The target is TsaE, a tRNA threonylcarbamoyladenosine biosynthesis protein from a Planctomycetota bacterium.

Target sequence: MNDVSVETASPEATEGIASRLARALDAGDRILLHGDLGGGKTTFVRGLLRGLDHPDPREVASPTFAIHHRYVGGRLPVDHLDLYRLDPGPALSLQGILDPLDDPDSVTAVEWPERLDGLPSNLALEVHLRRDTHRELHRRLHLVFVGARGERLRDVWSAAAGKDTPS

Starting minibinder sequence: MSDEDKKVILKVKDEYGNPLEDIYLQAGEKEENKEKLAKLLGVKPEDIKSLKFKFIEADGKEYGFLTVKFRRSNGSKEEKLYQLKIQ

Modelled complex:
């Protein structure tokens, strides 16, 4: 069984799960983020950036709708794709918008991956995020470790958890 | 008509999906564009390191894209890609 379910009581706890996973990431790993608006997908990406030691980008309270956001400066470059607002058409293949999914040097995190035509190569992790119906800050994360990259990620992540357990 | 004559719209929404005031740009690496995008991104205009507009025609429809490379005050180097509406 290659799944883990985790409940978190705050955005900071969600970031903590992602940060711990990110310490085990390798170049080329792909992460898919599933869930509705407000489910914690962007919070999870912020945690990934922190776990990869990127400078903490303070987003001024000015929302932007980028299709692709690339961060450089941490242990691995991160390509964050948000496909929610993408206008899919023939221009996608000509523009190379999905090229980050083939970049061997970066980690790619994809929000709204149902817009993809098939699963990406080098997929390591799928994260399903849901809000708790009764507790606004609580999230339920279902982590699915995929393939050899996922098994490695799970093994390293599980070993780190064992080191933190008092015995 | 050349790409630098194109007028484009960057549509912006808040974190809840509500539309905000559109940002109107004329294509090209212009100081006015840097000022508008710096305000959007919460950085200084000098921190905008490049603006690249790209226009592609396919199946009788034209598509516009903007890549912005910039730096934040905390030293972060970032790049964003937007899809544009062409006026």
């Amino acid at each position: 069984m290659n799944d883990v379910s985790v409940e978190t009581a705050s955005p900071e706890a969600t970031e903590g799960i992602a940060s711990r996973l990110a310490r085990a990431l390798d170049a080329g790993d792909r992460i898919l983020l599933h869930g509705d608006l407000g489910g914690g997908k962007t919070t999870f990406v912020r945690g990934l950036l922190r776990g990869l030691d990127h400078p903490d980008p303070r987003e001024v309270a000015s929302p932007t709708f980028a299709i692709h956001h690339r961060y450089v400066g941490g242990r691995l470059p991160v390509d964050h794709l948000d496909l929610y607002r993408l206008d899919p058409g023939p221009a996608l293949s000509l523009q190379g918008i999905l090229d980050p999914l083939d970049d061997p040097d970066s980690v790619t995190a994809v929000e709204w991956p149902e817009r993809l035509d098939g699963l990406p190569s080098n997929l390591a992790l799928e994260v399903h995020l849901r809000r708790d119906t009764h507790r606004e800050l609580h999230r339920r994360l279902h982590l699915v470790f995929v393939g050899a990259r996922g098994e490695r990620l799970r093994d390293v992540w599980s070993a780190a958890a064992g080191k933190d357990t008092p015995s | 008509m050349s790409d630098e004559d194109k007028k484009v719209i960057l549509k912006v929404k808040d974190e809840y999906g509500n539309p905000l005031e559109d940002i109107y740009l004329q294509a090209g690496e212009k100081e006015e564009n840097k000022e508008k995008l710096a305000k959007l991104l919460g950085v200084k205009p000098e921190d905008i390191k490049s603006l690249k507009f790209k226009f592609i025609e396919a199946d009788g429809k034209e598509y516009g894209f903007l890549t912005v490379k910039f730096r934040r005050s905390n030293g972060s180097k970032e790049e964003k890609l937007y899809q544009l509406k062409i006026q």

All structures and binding outcomes here are computer predictions, not measurements.

The binder's Y82, in strand 5, rests against target T64, F65 and A66. What does Y82R do?

Predicted binding is reduced, and the model cannot place the mutant reliably on the target. A flexible, charged arginine is probably a poor substitute for an aromatic ring on this uncharged loop.

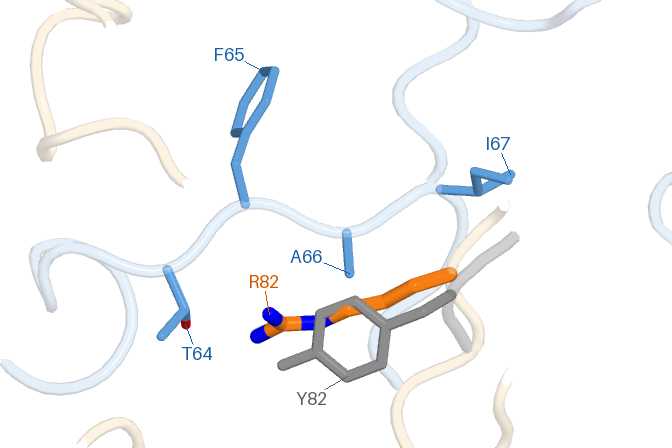
Y82R beside target T64, F65, A66 and I67, with the old side chain gray, the new one orange and target residues blue. Throughout, dashed lines are the polar contacts of just the one model drawn; the text counts only contacts that most of the models share.

The binder's D14 grazes target P63 and F65, while its R72 lies against target P57. How does a mutant with D14A and R72D fare?

The pair is predicted to weaken binding, and its position on the target is uncertain. Reversing the charge at 72 could be unfavorable near the target's acidic D56 and E59, but the two substitutions cannot be judged separately.

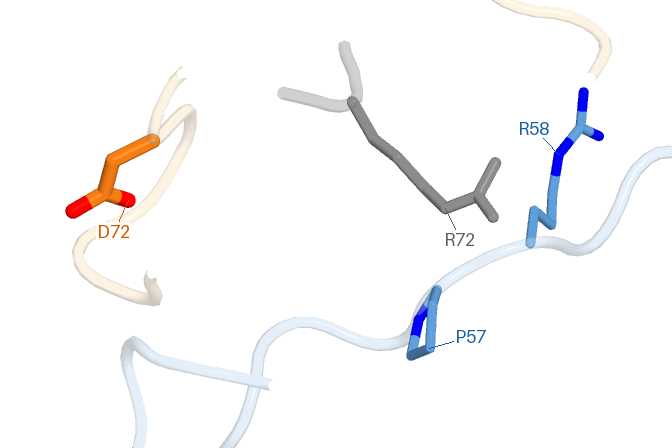
R72D, overlaid on the baseline's pose, near target P57 and R58.

In strand 3, the binder's K54 touches target Q95. What follows from K54E?

Predicted binding is essentially unchanged, so the baseline keeps its lysine. The glutamate hydrogen-bonds to Q95, and binder N74 picks up a contact with target P55. Glutamine is neutral and can both donate and accept hydrogen bonds, which may be why either charge is tolerated.

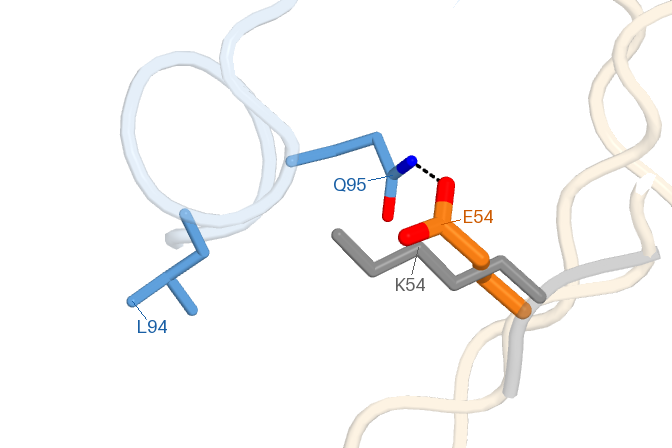
K54E beside target L94 and Q95.

The binder's F70 only brushes target H69, and its N74 hydrogen-bonds to the backbone of target D56. What happens with F70M and N74G together?

The result is a predicted loss, with no dependable model of the complex. Glycine has no side chain to make that bond and may loosen the loop, while methionine may support strand 4 less well than phenylalanine. Either could be responsible.

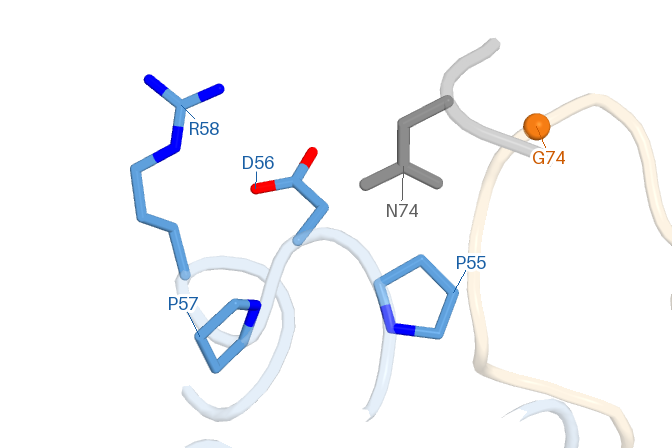
N74G near target P55, D56, P57 and R58.

The binder's K77, in strand 5, makes glancing contact with target R70 and V72. What is the effect of K77R?

Predicted binding is greatly improved, and this mutant becomes the baseline. R77 lies against V72 and forms a backbone-to-backbone hydrogen bond with it, extending the pairing between strand 5 and the target's strand. Lysine has the same backbone, so the arginine presumably helps indirectly, by settling the strand into place.

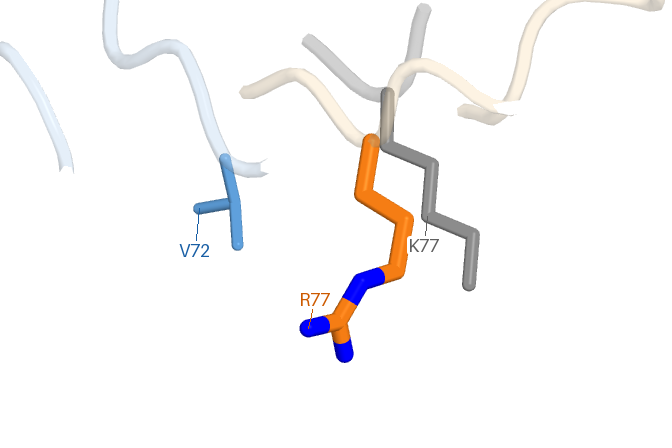
K77R beside target V72.

The binder's loop residue K13 touches target F65 and R85, bringing two positive charges close together. How does K13E compare with the baseline?

It gives a predicted gain and is carried forward. E13 forms a salt bridge with R85 and a backbone hydrogen bond with target P63. Elsewhere, binder R72 meets target E59, and binder L20 leaves P63. Turning repulsion into attraction is the likeliest explanation.

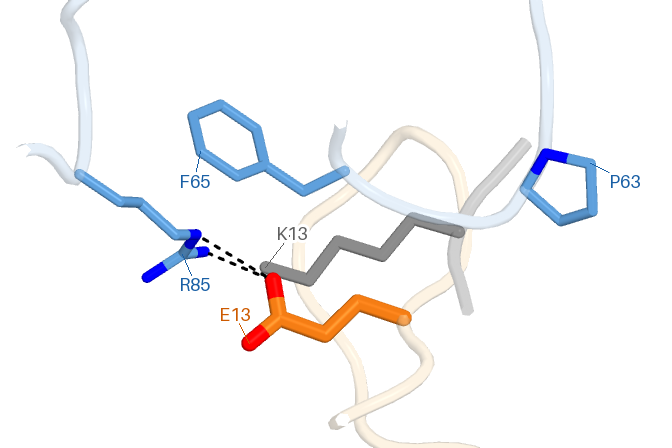
K13E with target P63, F65 and R85.

The binder's L40, in helix 1, sits against target T64. Its K80 hydrogen-bonds to target S62 and touches A66 and H69. What comes of combining L40F and K80R?

Predicted binding is reduced. F40 has no lasting contact with the target, and R80 retains only H69. Binder Y82 also loses T64, and E13 loses its bond to P63. The larger side chains may fit poorly around the target loop from S62 to A66, though neither is tested alone.

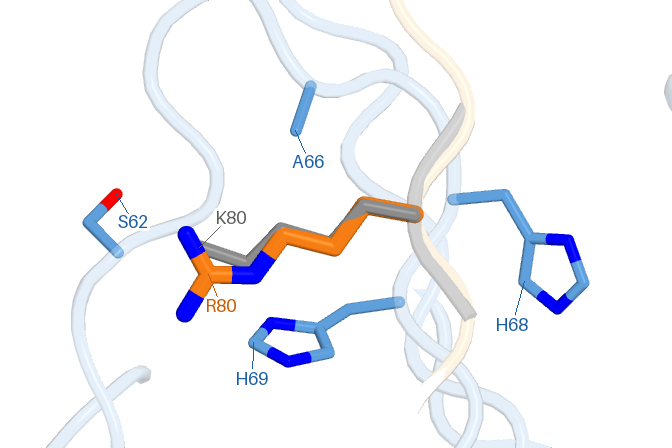
K80R near target S62, A66, H68 and H69.

Suppose only the binder's K80 changes, with its contacts to target S62, A66 and H69 at stake. What does K80L do?

There is no appreciable change in predicted binding, and K80 stays. Leucine touches only H69. Binder E13 and R72 lose their links to target P63 and E59, while binder N74 bonds to the target's D56 backbone and touches E59. The lysine's charge and hydrogen bond appear dispensable.

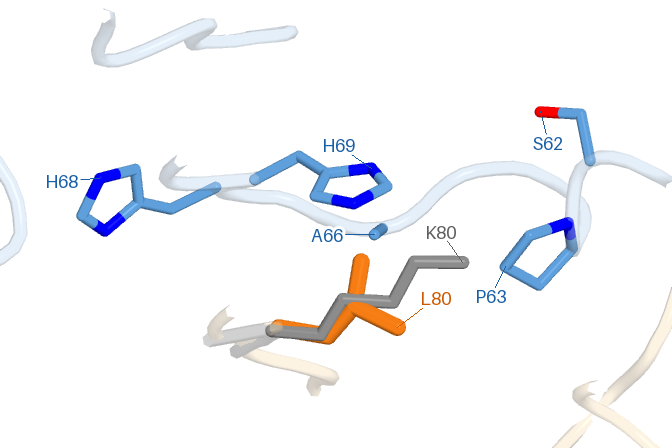
K80L near target S62, P63, A66, H68 and H69.

The binder's S2, near the N-terminus, has no regular contact with the target. Does S2K make a difference?

Predicted binding is about the same, and the substitution is not kept. K2 also stays clear of the target. The links from binder E13 to target P63 and from binder R72 to target E59 disappear even with this remote change, suggesting that they are marginal.

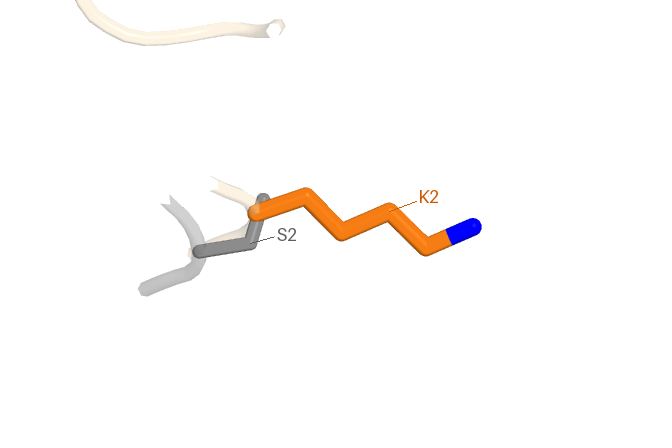
S2K, with no target residue close enough to be drawn.

In the binder loop that holds E13, Y16 makes no consistent target contact and G17 skims target R85. How do Y16D and G17Y fare together?

The pair is predicted to strengthen binding, and both enter the baseline. Y17 nestles among target L37, F65, D82, Y84 and W112, hydrogen-bonding to D82 and W112, while D16 merely grazes target L37 and G38. Binder E15 gains a salt bridge with target R46, E13's backbone bonds to target F65 instead of P63, and binder R72 loses target E59. Tyrosine seems well suited to this pocket, offering a ring for the nonpolar walls and a hydroxyl for the polar groups, but its contribution cannot be separated from that of Y16D.

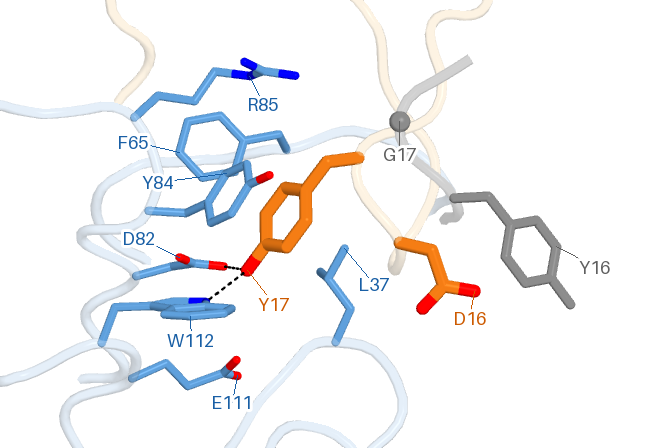
G17Y and Y16D with target L37, F65, D82, Y84, R85, E111 and W112.

The binder's K54 now lightly touches target L94 and Q95. What is the outcome of K54Y?

This mutant shows a predicted loss. Y54 leans on Q95, and binder E79 gains a contact with target R70, so the contacts do not explain the result. Since glutamate was tolerated earlier, the position may suit a flexible polar side chain better than a rigid ring.

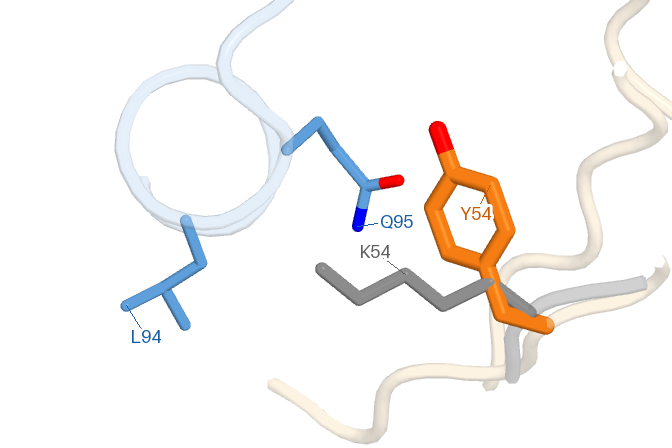
K54Y beside target L94 and Q95.

In the current baseline, the binder's R72 rests on target V60. What happens with R72F?

Predicted binding holds level, and the baseline keeps R72. The phenylalanine lies against target R58 instead, while binder E13 loses its backbone bond to target F65 and binder K80 loses target A66. A positive charge at 72 does not appear to be required.

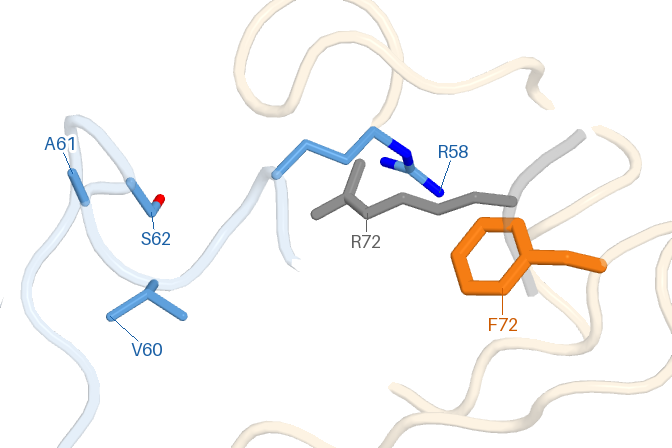
R72F near target R58, V60, A61 and S62.

The binder's E15 touches target T42 and forms a salt bridge with R46, and its S76 sits against target P55. What do E15R and S76Q do together?

They bring a large predicted loss. R15 gives up both partners and only brushes target A61, whereas Q76 keeps the P55 contact. Binder E13 loses its bond to target F65, and binder R72 regains target E59. Placing a positive charge near R46 is the more plausible cause, though S76Q may contribute.

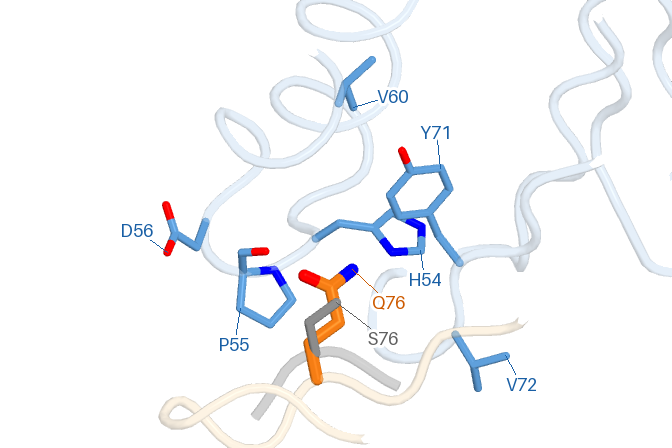
S76Q among target H54, P55, D56, V60, Y71 and V72.

The binder's E13 makes backbone hydrogen bonds with target T64 and F65 and a salt bridge with R85. The binder's own F65, in strand 4, contacts target I67, Q95 and I97. How does a mutant with E13L and F65L compare?

Predicted binding is reduced. L13 touches target F65 and R85 without the former bonds, and L65 scarcely reaches I97. Binder V12 gains target P63, but binder E15 and Y63 lose target R46 and A91. Losing a charge pair and shrinking a hydrophobic contact could each be costly, and their shares are unknown.

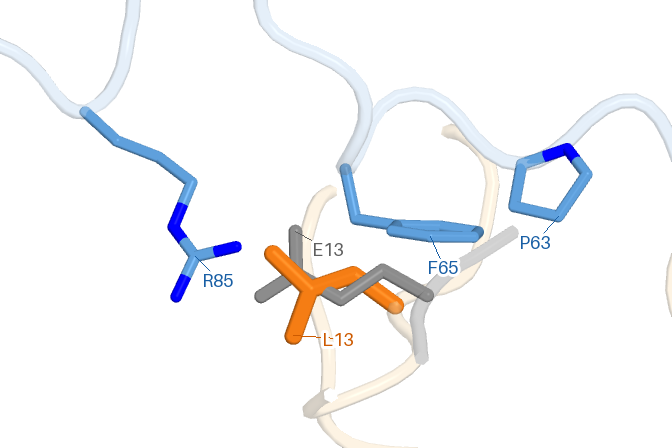
E13L with target P63, F65 and R85.

The binder's E78, in strand 5, hydrogen-bonds to target H69 and lies against H69 and Y71. What follows from E78D?

The substitution is predicted to weaken binding. D78 keeps its hold on H69 and bonds to the backbone of target V72, but loses Y71. Binder R77's backbone bond to V72 disappears, as do S76's contact with target P55 and E13's bond to target F65. With the charge preserved, the shorter side chain probably disturbs how the strands line up.

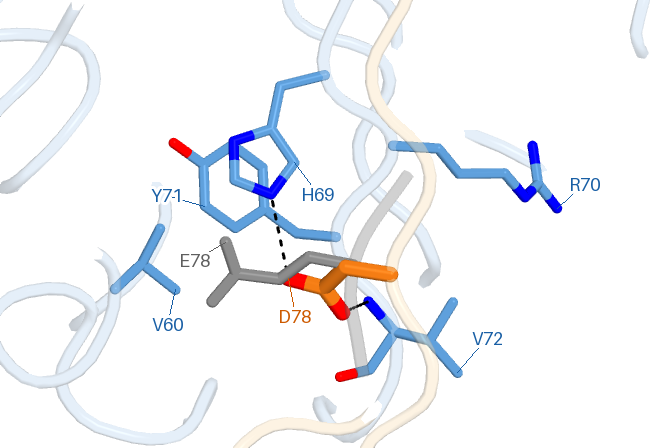
E78D near target V60, H69, R70, Y71 and V72.

The best design carries K13E, Y16D, G17Y and K77R. It has a confidently modelled interface and a large predicted gain over the starting binder.

Final sequence: MSDEDKKVILKVEDEDYNPLEDIYLQAGEKEENKEKLAKLLGVKPEDIKSLKFKFIEADGKEYGFLTVKFRRSNGSREEKLYQLKIQ

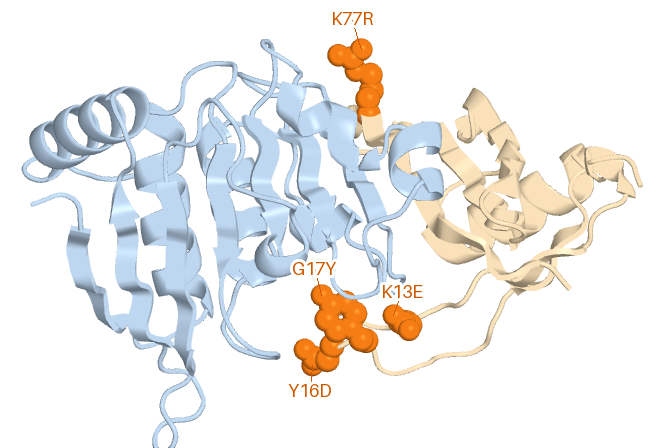
The final complex, with the target pale blue, the binder pale orange and the side chains that differ from the start as orange spheres.

The predictions favor a binder that pairs its backbone with the target strand from I67 to V72, using binder positions 77, 79 and 81. Along this stretch they prefer arginine to lysine at 77, glutamate to aspartate at 78, and tyrosine to arginine at 82, beside target F65 and A66.

They also favor an acidic binder loop, with E13 facing target R85 and E15 facing target R46, followed by D16 and a tyrosine at 17 that fills the pocket by target D82, Y84 and W112. Binder L40 against target T64 and binder F65 against target I67, Q95 and I97 supply hydrophobic contact. The evidence for positions 15, 16, 17, 40 and 65 comes only from paired substitutions.

Binder positions 2, 54, 72 and 80 allow some variation, although tyrosine at 54 is disfavored. The predictions argue against positive charges facing the target's R46 and R85, and against shortening the side chain at 78 or trading the ring at 82 for arginine.